Antibody Fv variants against a DUF6566 domain-containing protein

Target, a DUF6566 domain-containing protein from Bacteria candidate phyla: MVQRKIFPAYGGYNVAVASEQMKDGKWAAVATITHSTGTGQRIIDLPIPNQRFETEEEAERSVVKMAMEWIDRNAPSEESGDPAKVA

Starting Fv, numbered sequentially along each chain: VH: QVQLVQSGAEVKKPGASVKLSCKASGFTFTESYMSWVRQAPGQGLEWMGEIDIGDGYTNYAQKFQGRVTITADTSTSTAYMELSSLRSEDTAVYYCARRLRYYEVPPDSHDIRQKQSWGQGTLVTVSS VL: DIQMTQSPSSLSASVGDKVTITCHASQGILNQLAWYQQKPGKAPKPLIYAASLRESGVPSRFSGGGSGADYTLTISSLQPEDFATYYCQQYLQYPLTFGQGTKVEIK

Co-folded model of the target and the binder:
Amino acid sequence: MVQRKIFPAYGGYNVAVASEQMKDGKWAAVATITHSTGTGQRIIDLPIPNQRFETEEEAERSVVKMAMEWIDRNAPSEESGDPAKVA
Amino acid sequence: QVQLVQSGAEVKKPGASVKLSCKASGFTFTESYMSWVRQAPGQGLEWMGEIDIGDGYTNYAQKFQGRVTITADTSTSTAYMELSSLRSEDTAVYYCARRLRYYEVPPDSHDIRQKQSWGQGTLVTVSS
Amino acid sequence: DIQMTQSPSSLSASVGDKVTITCHASQGILNQLAWYQQKPGKAPKPLIYAASLRESGVPSRFSGGGSGADYTLTISSLQPEDFATYYCQQYLQYPLTFGQGTKVEIK
């Protein structure tokens, strides 16, 4: 299991981050956003980064920044098409 | 229900171009990436590139950079792939494949929305 | 580019057997791995996302596992409809890349 760092955000959002050192010594990271609503849970995969970083901290900060920007643009975006109550 | 319906088979001569279509229904088109993947006869799967439909941004495999163009028309929910300067080794079945930017876990069901869906494939034959 | 190598390239098995297919990435991929099933003349069918999550409608006999650079697809009790070619794919970074495939045949 990939070990993830969890960053709570506002509005019922959480950000889970994992990083790994690549073959060339640089770092890659991924993040997922989890949004719990009254009708379910939505899991958002962020775009694949096209950049690598010299340190783990830089890689993690980059994907956290991307996640927070996504949350800022989309919160509080509850609408039709979010998890159906039956679902 | 999610459907990806691709255009029909093509026969082309070397040096020509082909433009394939992939019509989508049953999901929010702009919340998806659309990939194009090909498979030569008897061979494995080869990723060619993809478009983020919502913002129009594309990524291509280096092998196809300069020959492939992937586009989307949001008014018709149709993705396109154009491959130019065709060669005999471009003979393959070409698939469109959708992946969502997200998936949902409903509180009362394990019936999550599919992350990915694939079209039926389009055979392109390049022969002299 | 991240190279994906599947093992074995082919295998023969009987209905009811447990089947394990491995996928090795040339570097760690943070569980950004998908599995697909393909039957002759058909499009690939998505099975697993994020190394271990089953796509909707995939039978529970299919499971994915692994971490780092090494991943597995397991079919706990092989059924007649499971004879197919299986592919892994990494999506940690562009270009997205597939393994070469593993053909599962009836014994």

All structures and binding changes described here were predicted by computer, and none was measured.

1. Two replacements, L to N at light position 30 and Y to M at light position 91, reduced predicted binding relative to the starting design. In CDR-L1, light L30 had lain against target V2, A18, S19, E20 and V30. Asparagine kept the contact with A18 and hydrogen-bonded to the S19 backbone but gave up the rest, and light N31 lost target V2. Light position 91 was marginal to the interface with either residue. A polar side chain probably covered this largely nonpolar patch less well, although the paired replacements left the cause uncertain. The starting design remained the baseline.

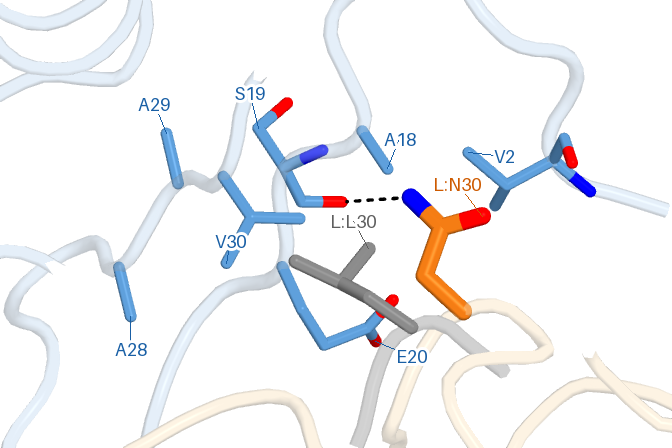
L to N at light position 30 near target V2, A18, S19, E20 and V30, with the old side chain gray, the new one orange and target residues blue. Throughout, dashed lines are the polar contacts of just the one model drawn; only those that persist from model to model count as bonds in the text.

2. Following E to D at heavy position 104, the modelled complex was more stable. In CDR-H3, heavy E104 had only grazed target Q41 and R42, whereas aspartate formed a salt bridge with R42 and rested against I44. The binder also settled differently: heavy Y102 moved from target I44 to L46, P47 and W70, and the backbone hydrogen bonds from heavy R101 to target D45 and heavy Y103 to target I43 were lost. The shorter side chain plausibly placed the same charge better for the arginine, though the rearrangement may also have contributed. This variant became the baseline.

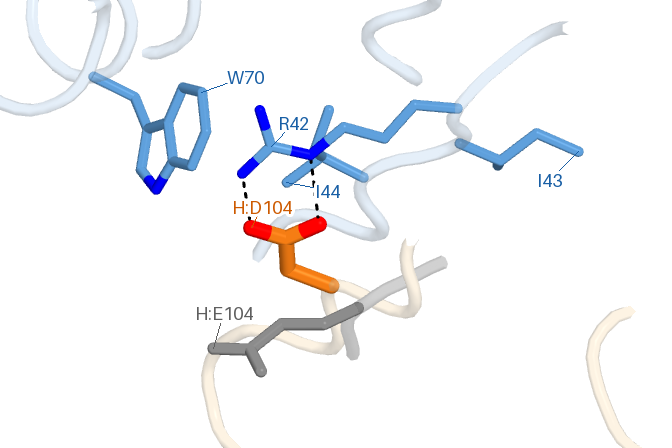
E to D at heavy position 104 near target R42, I43, I44 and W70, with the old binder laid onto the new pose.

3. With R to P at heavy position 101, the binder's predicted hold loosened greatly. Heavy R101 had leaned on target P47, while proline made a backbone hydrogen bond with target D45. Further along the loop, heavy Y103 lost its own backbone bond to D45, and heavy Y102 lost target P47 and a hydrogen bond to R73. New contacts with target I43 and I44 did not compensate. Proline restricts backbone geometry and has no amide hydrogen, so it may have suited a loop running alongside a target strand poorly. The baseline stood.

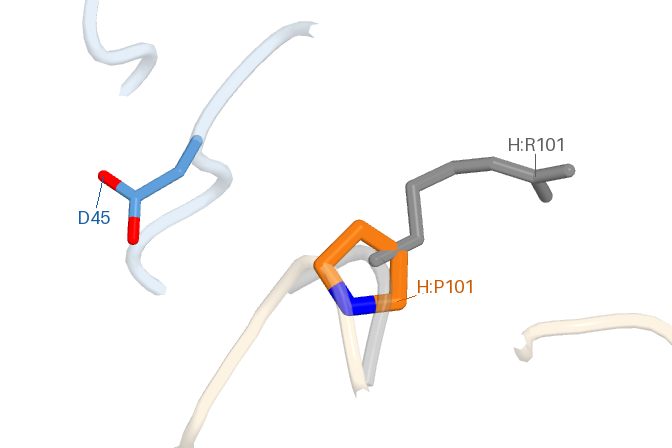
R to P at heavy position 101 near target D45, with the old binder laid onto the new pose.

4. The variant with R to W at heavy position 101 and V to Y at heavy position 105 came out behind the baseline in predicted affinity. Tryptophan only skimmed target D45 to I48, giving up the arginine's firmer contact with P47. Tyrosine did more than the valine had, lying against target I43 and D45 and forming a backbone bond with I43. However, the binder moved, and heavy Y102 traded target L46, P47 and R73 for I44. The two bulky rings may have displaced the loop, but neither could be blamed individually, and both were dropped.

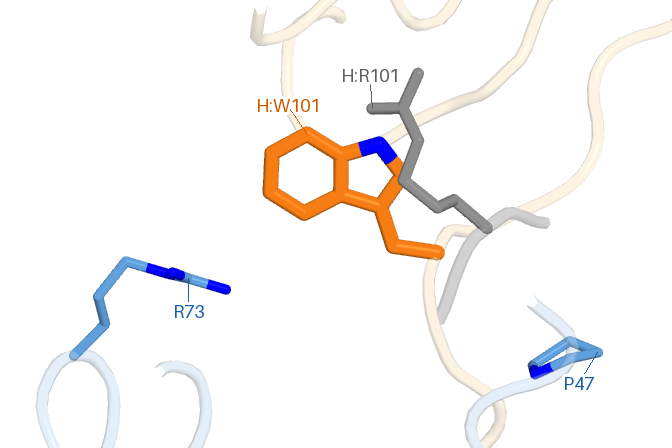
R to W at heavy position 101, with target P47 and R73.

5. The form carrying Y to H at heavy position 102 and Y to L at heavy position 103 was predicted to grip the target far less tightly. In the baseline, heavy Y102 had touched target L46, P47 and W70 and hydrogen-bonded to R73, while heavy Y103 paired with the target D45 backbone. The variant could not be placed reliably on the target, so its contacts were unknown. Losing so much aromatic surface from CDR-H3 was a plausible cause, and both tyrosines stayed.

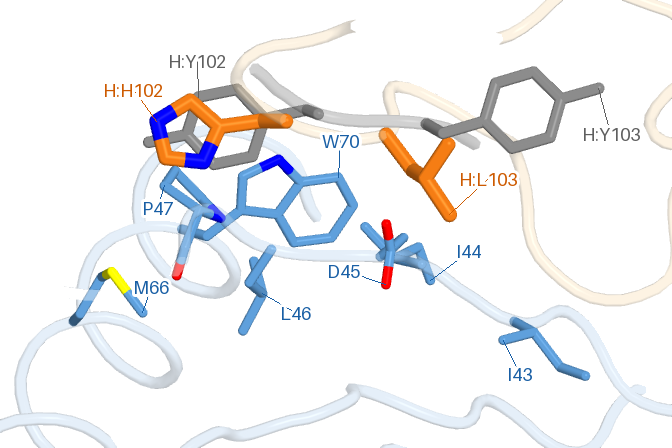
Y to H at heavy position 102 and Y to L at heavy position 103 near target I43 to P47, M66 and W70, with the variant laid onto the earlier design's pose.

6. In this binder, P to D at heavy position 107 together with Q to E at light position 93 boosted predicted binding. Heavy P107 had rested on target R42, whereas aspartate lay against target T39 and G40 and formed a backbone hydrogen bond with T39, an option perhaps opened by removing the proline ring. In CDR-L3, light Q93 had touched target M22, and glutamate instead formed a salt bridge with target R52. The binder moved again, returning heavy Y102 to target R42 and I44 and restoring the backbone bond between heavy R101 and target D45. Either new interaction could have helped, and both replacements entered the baseline.

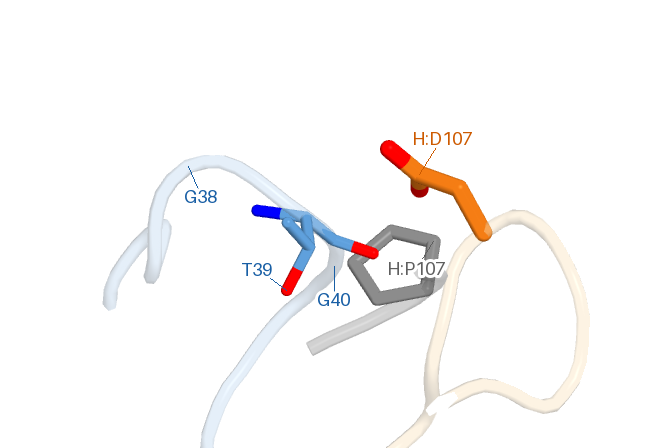
P to D at heavy position 107 near target G38, T39 and G40, with the old binder laid onto the new pose.

7. After F to L at heavy position 27 and Q to Y at light position 27, the computed complex was much less stable. Light Y27 kept the glutamine's contact with target M22, added K23 and hydrogen-bonded to R52, but light L92 lost M22. Heavy position 27, in CDR-H1, had no persistent contact with the target in either form. These contacts did not readily explain so large a drop. The tyrosine may have crowded its neighbours, or the phenylalanine may have supported the heavy chain's own fold. Neither replacement was kept.

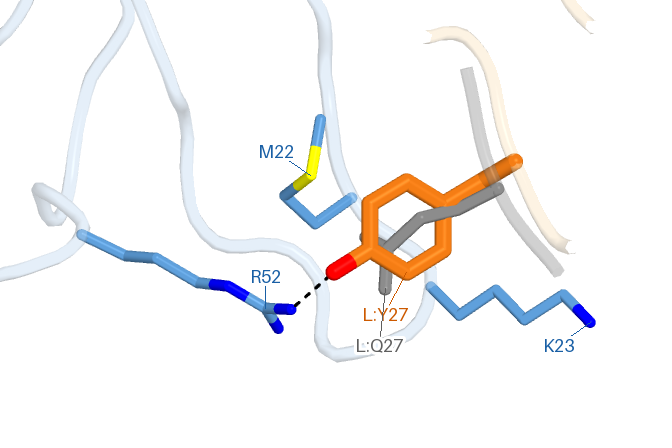
Q to Y at light position 27, with target M22, K23 and R52.

8. When Q to R at light position 32 was present, the predicted hold loosened. Light Q32 had sat against target V30. Arginine instead hydrogen-bonded to target T32 and the A31 backbone, and light S26 lost its backbone bond to target K23. The longer, charged side chain apparently fitted this spot less well despite its new hydrogen bonds, so the baseline kept glutamine.

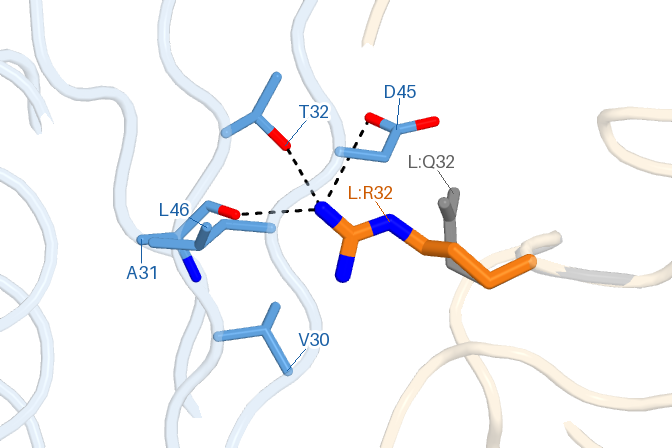
Q to R at light position 32 near target V30, A31, T32, D45 and L46, with the old binder laid onto the new pose.

9. With R to Q at heavy position 101 and Q to I at heavy position 114, predicted affinity fell behind that of the baseline. Heavy Q101 preserved the backbone bond to target D45, and heavy position 114 made no lasting target contact before or after. Contacts were even gained elsewhere, including light L30 with target A28 and a backbone bond from light Y94 to target N50. The contacts left the loss unexplained, and the baseline was retained.

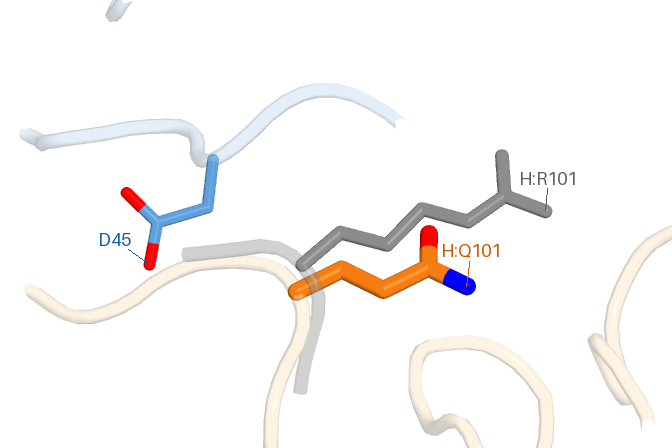
R to Q at heavy position 101, with target D45.

10. The form with T to I at heavy position 58 and V to I at heavy position 105 gripped the target about as tightly in the prediction. Heavy position 58, in CDR-H2, did not engage the target with either residue. Heavy I105 kept the valine's backbone bond with target Q41 and added a contact with I43. That extra nonpolar contact brought no evident advantage, and the baseline did not change.

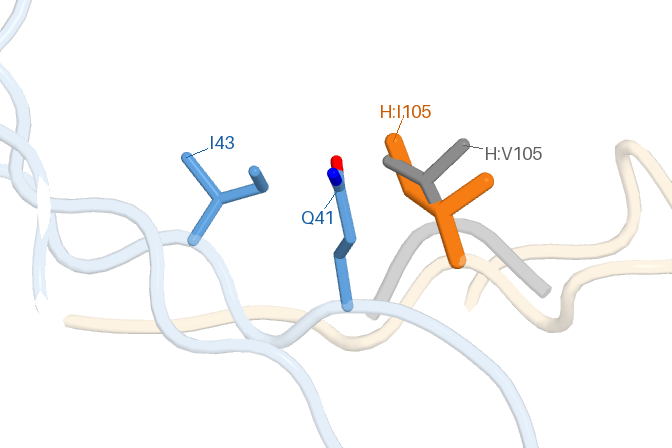
V to I at heavy position 105, with target Q41 and I43.

11. On its own, E to Q at light position 93 sharply reduced predicted binding. The salt bridge with target R52 disappeared, and glutamine merely brushed target I48 and R52. Because the two side chains are nearly the same size, this reversal pointed to the negative charge as the important feature. It also suggested that light E93 had contributed substantially to the gain in variant 6. Glutamate stayed in the baseline.

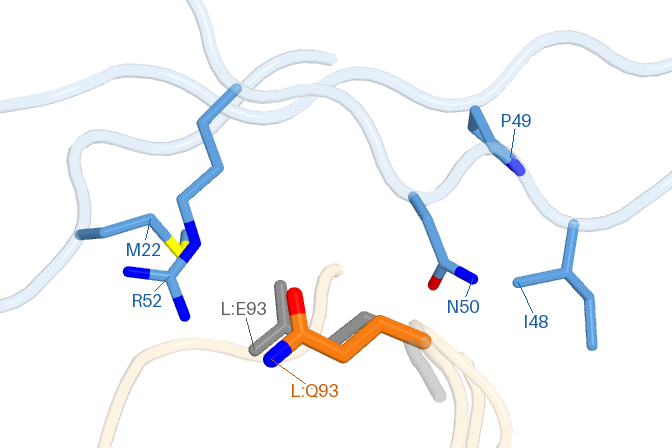
E to Q at light position 93, with target M22, I48, P49, N50 and R52.

12. Following V to E at heavy position 105 and R to Y at heavy position 113, the modelled complex was less stable. Glutamate lost the backbone bond with target Q41 and made only glancing contact with Q41 to I43, while heavy Y102 lost target R42. Heavy position 113 had no regular target partner in either form, and gains by the light chain at target K23 and N50 did not make up the difference. A charge beside target I43 may have unsettled the strand pairing, although its effect was not isolated. Both replacements were discarded.

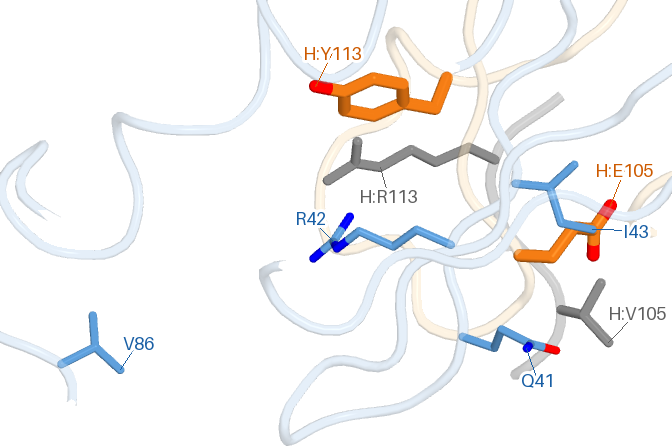
V to E at heavy position 105 and R to Y at heavy position 113, with target Q41, R42, I43 and V86.

13. With only V to I at heavy position 105, the predicted hold stayed about the same. As in variant 10, isoleucine preserved the backbone bond with target Q41 and reached I43. Both residues are nonpolar, branched at the beta carbon and comfortable in an extended backbone, which probably made them interchangeable here. The baseline kept valine.

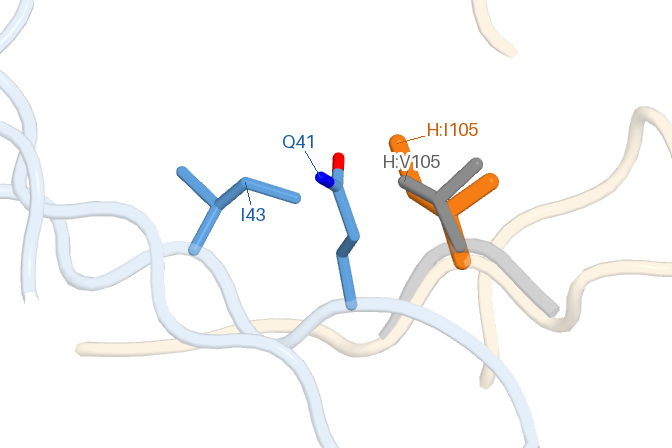
V to I at heavy position 105, shown with target Q41 and I43.

14. The variant with E to D at heavy position 31 came out roughly even with the baseline in predicted affinity. Neither acid at this CDR-H1 position made sustained contact with the target. The same shortening had helped at heavy position 104, but here it apparently had no partner to fit against. It was not carried forward.

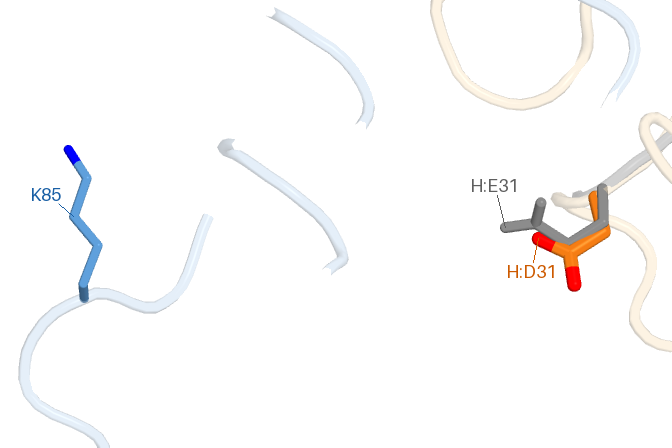
E to D at heavy position 31, with target K85.

15. The form bearing N to L at heavy position 59 and V to H at heavy position 105 was predicted to grip less tightly. In CDR-H2, leucine gave up the asparagine's faint contact with target N50. Histidine lay against target I43 but lost the backbone bond with Q41. Heavy D107 also let go of target T39, and heavy Y102 exchanged target R42 for W70. This looked like a loosening of CDR-H3 along the strand, possibly caused by the histidine, though the pair could not be separated. The baseline stood.

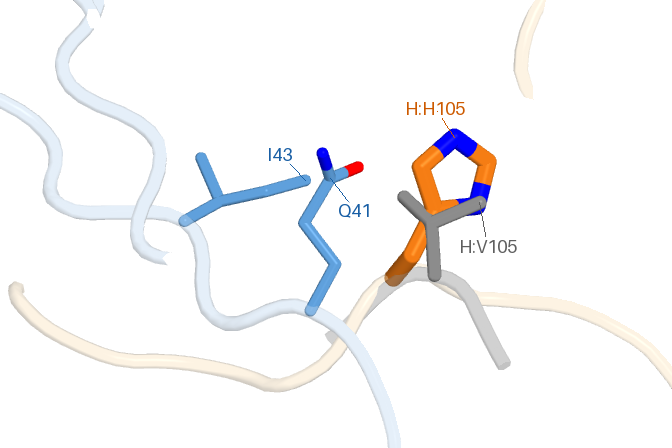
V to H at heavy position 105, with target Q41 and I43.

16. Together, D to S at heavy position 107 and E to Q at light position 93 greatly reduced predicted binding. Serine kept the backbone pairing with target T39 and added a hydrogen bond to that backbone, but no longer nestled against T39 and G40. Light Q93 hydrogen-bonded to target R52 in place of the salt bridge. Since glutamine alone had caused a large loss in variant 11, the missing charge could account for this result, leaving the serine's effect unknown. Neither replacement was adopted.

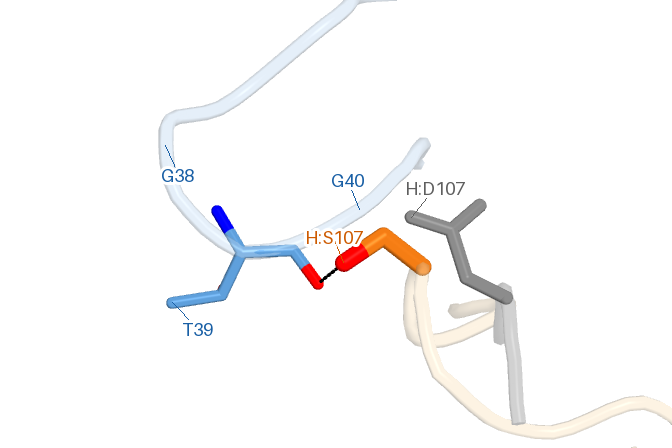
D to S at heavy position 107, with target G38, T39 and G40.

17. After L to F at light position 30 and Y to L at light position 94, the computed complex was far less stable. Light L30 had fitted among target V2, A18, S19, E20, A29 and V30, and light Y94 had covered target I48. No trustworthy binding arrangement emerged for the variant. Phenylalanine may have been too bulky for the leucine's site, or leucine too small to stand in for the tyrosine. The baseline was unchanged.

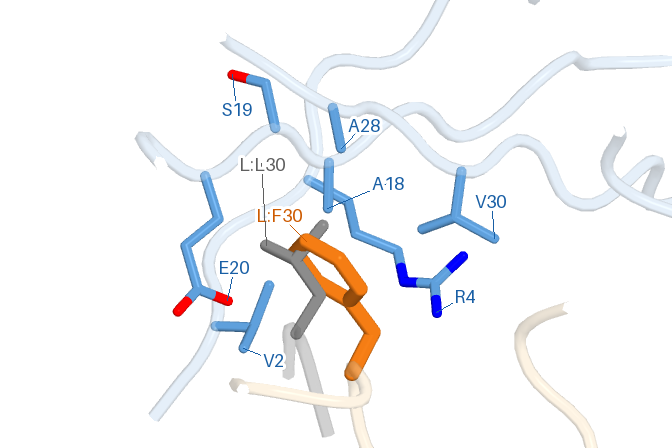
L to F at light position 30, with target V2, R4, A18, S19, E20, A28 and V30.

The best design overall was variant 6, which carried E to D at heavy position 104, P to D at heavy position 107 and Q to E at light position 93. Its predicted binding was far better than that of the starting design, and its interface was modelled with confidence.

Final Fv: VH: QVQLVQSGAEVKKPGASVKLSCKASGFTFTESYMSWVRQAPGQGLEWMGEIDIGDGYTNYAQKFQGRVTITADTSTSTAYMELSSLRSEDTAVYYCARRLRYYDVPDDSHDIRQKQSWGQGTLVTVSS VL: DIQMTQSPSSLSASVGDKVTITCHASQGILNQLAWYQQKPGKAPKPLIYAASLRESGVPSRFSGGGSGADYTLTISSLQPEDFATYYCQQYLEYPLTFGQGTKVEIK

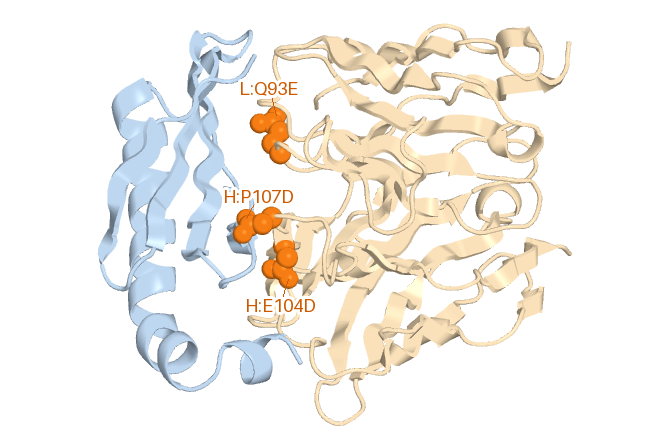
The whole final complex, with the target pale blue, the binder pale orange and the side chains that differ from the start as orange spheres.

The predictions favored a binder that met two target arginines with well-placed acids: glutamate at light 93 for R52, and aspartate at heavy 104 for R42. These had the clearest support from single replacements. The favored design also ran CDR-H3 along target T39 to D45, with backbone hydrogen bonds from heavy R101, Y103, V105 and D107 and a salt bridge from heavy K115 to target D45. That loop did best with arginine at 101, tyrosines at 102 and 103 against target R42 to I44, and valine or isoleucine at 105. The need for aspartate specifically at heavy 107 remained unproven.

On the light chain, the predictions favored leucine at 30 for the patch around target V2, A18 and V30, glutamine at 32 against V30, Q27 and L92 against target M22, and Y94 against target I48, although only position 32 among these was changed alone. They argued against neutralizing light 93, putting proline at heavy 101 or placing arginine at light 32. Less certainly, they disfavored charged or ring-bearing residues at heavy 105, a polar or aromatic residue at light 30, and replacing both heavy Y102 and Y103. Added contacts alone were a poor guide, since several variants gained them and still lost predicted affinity.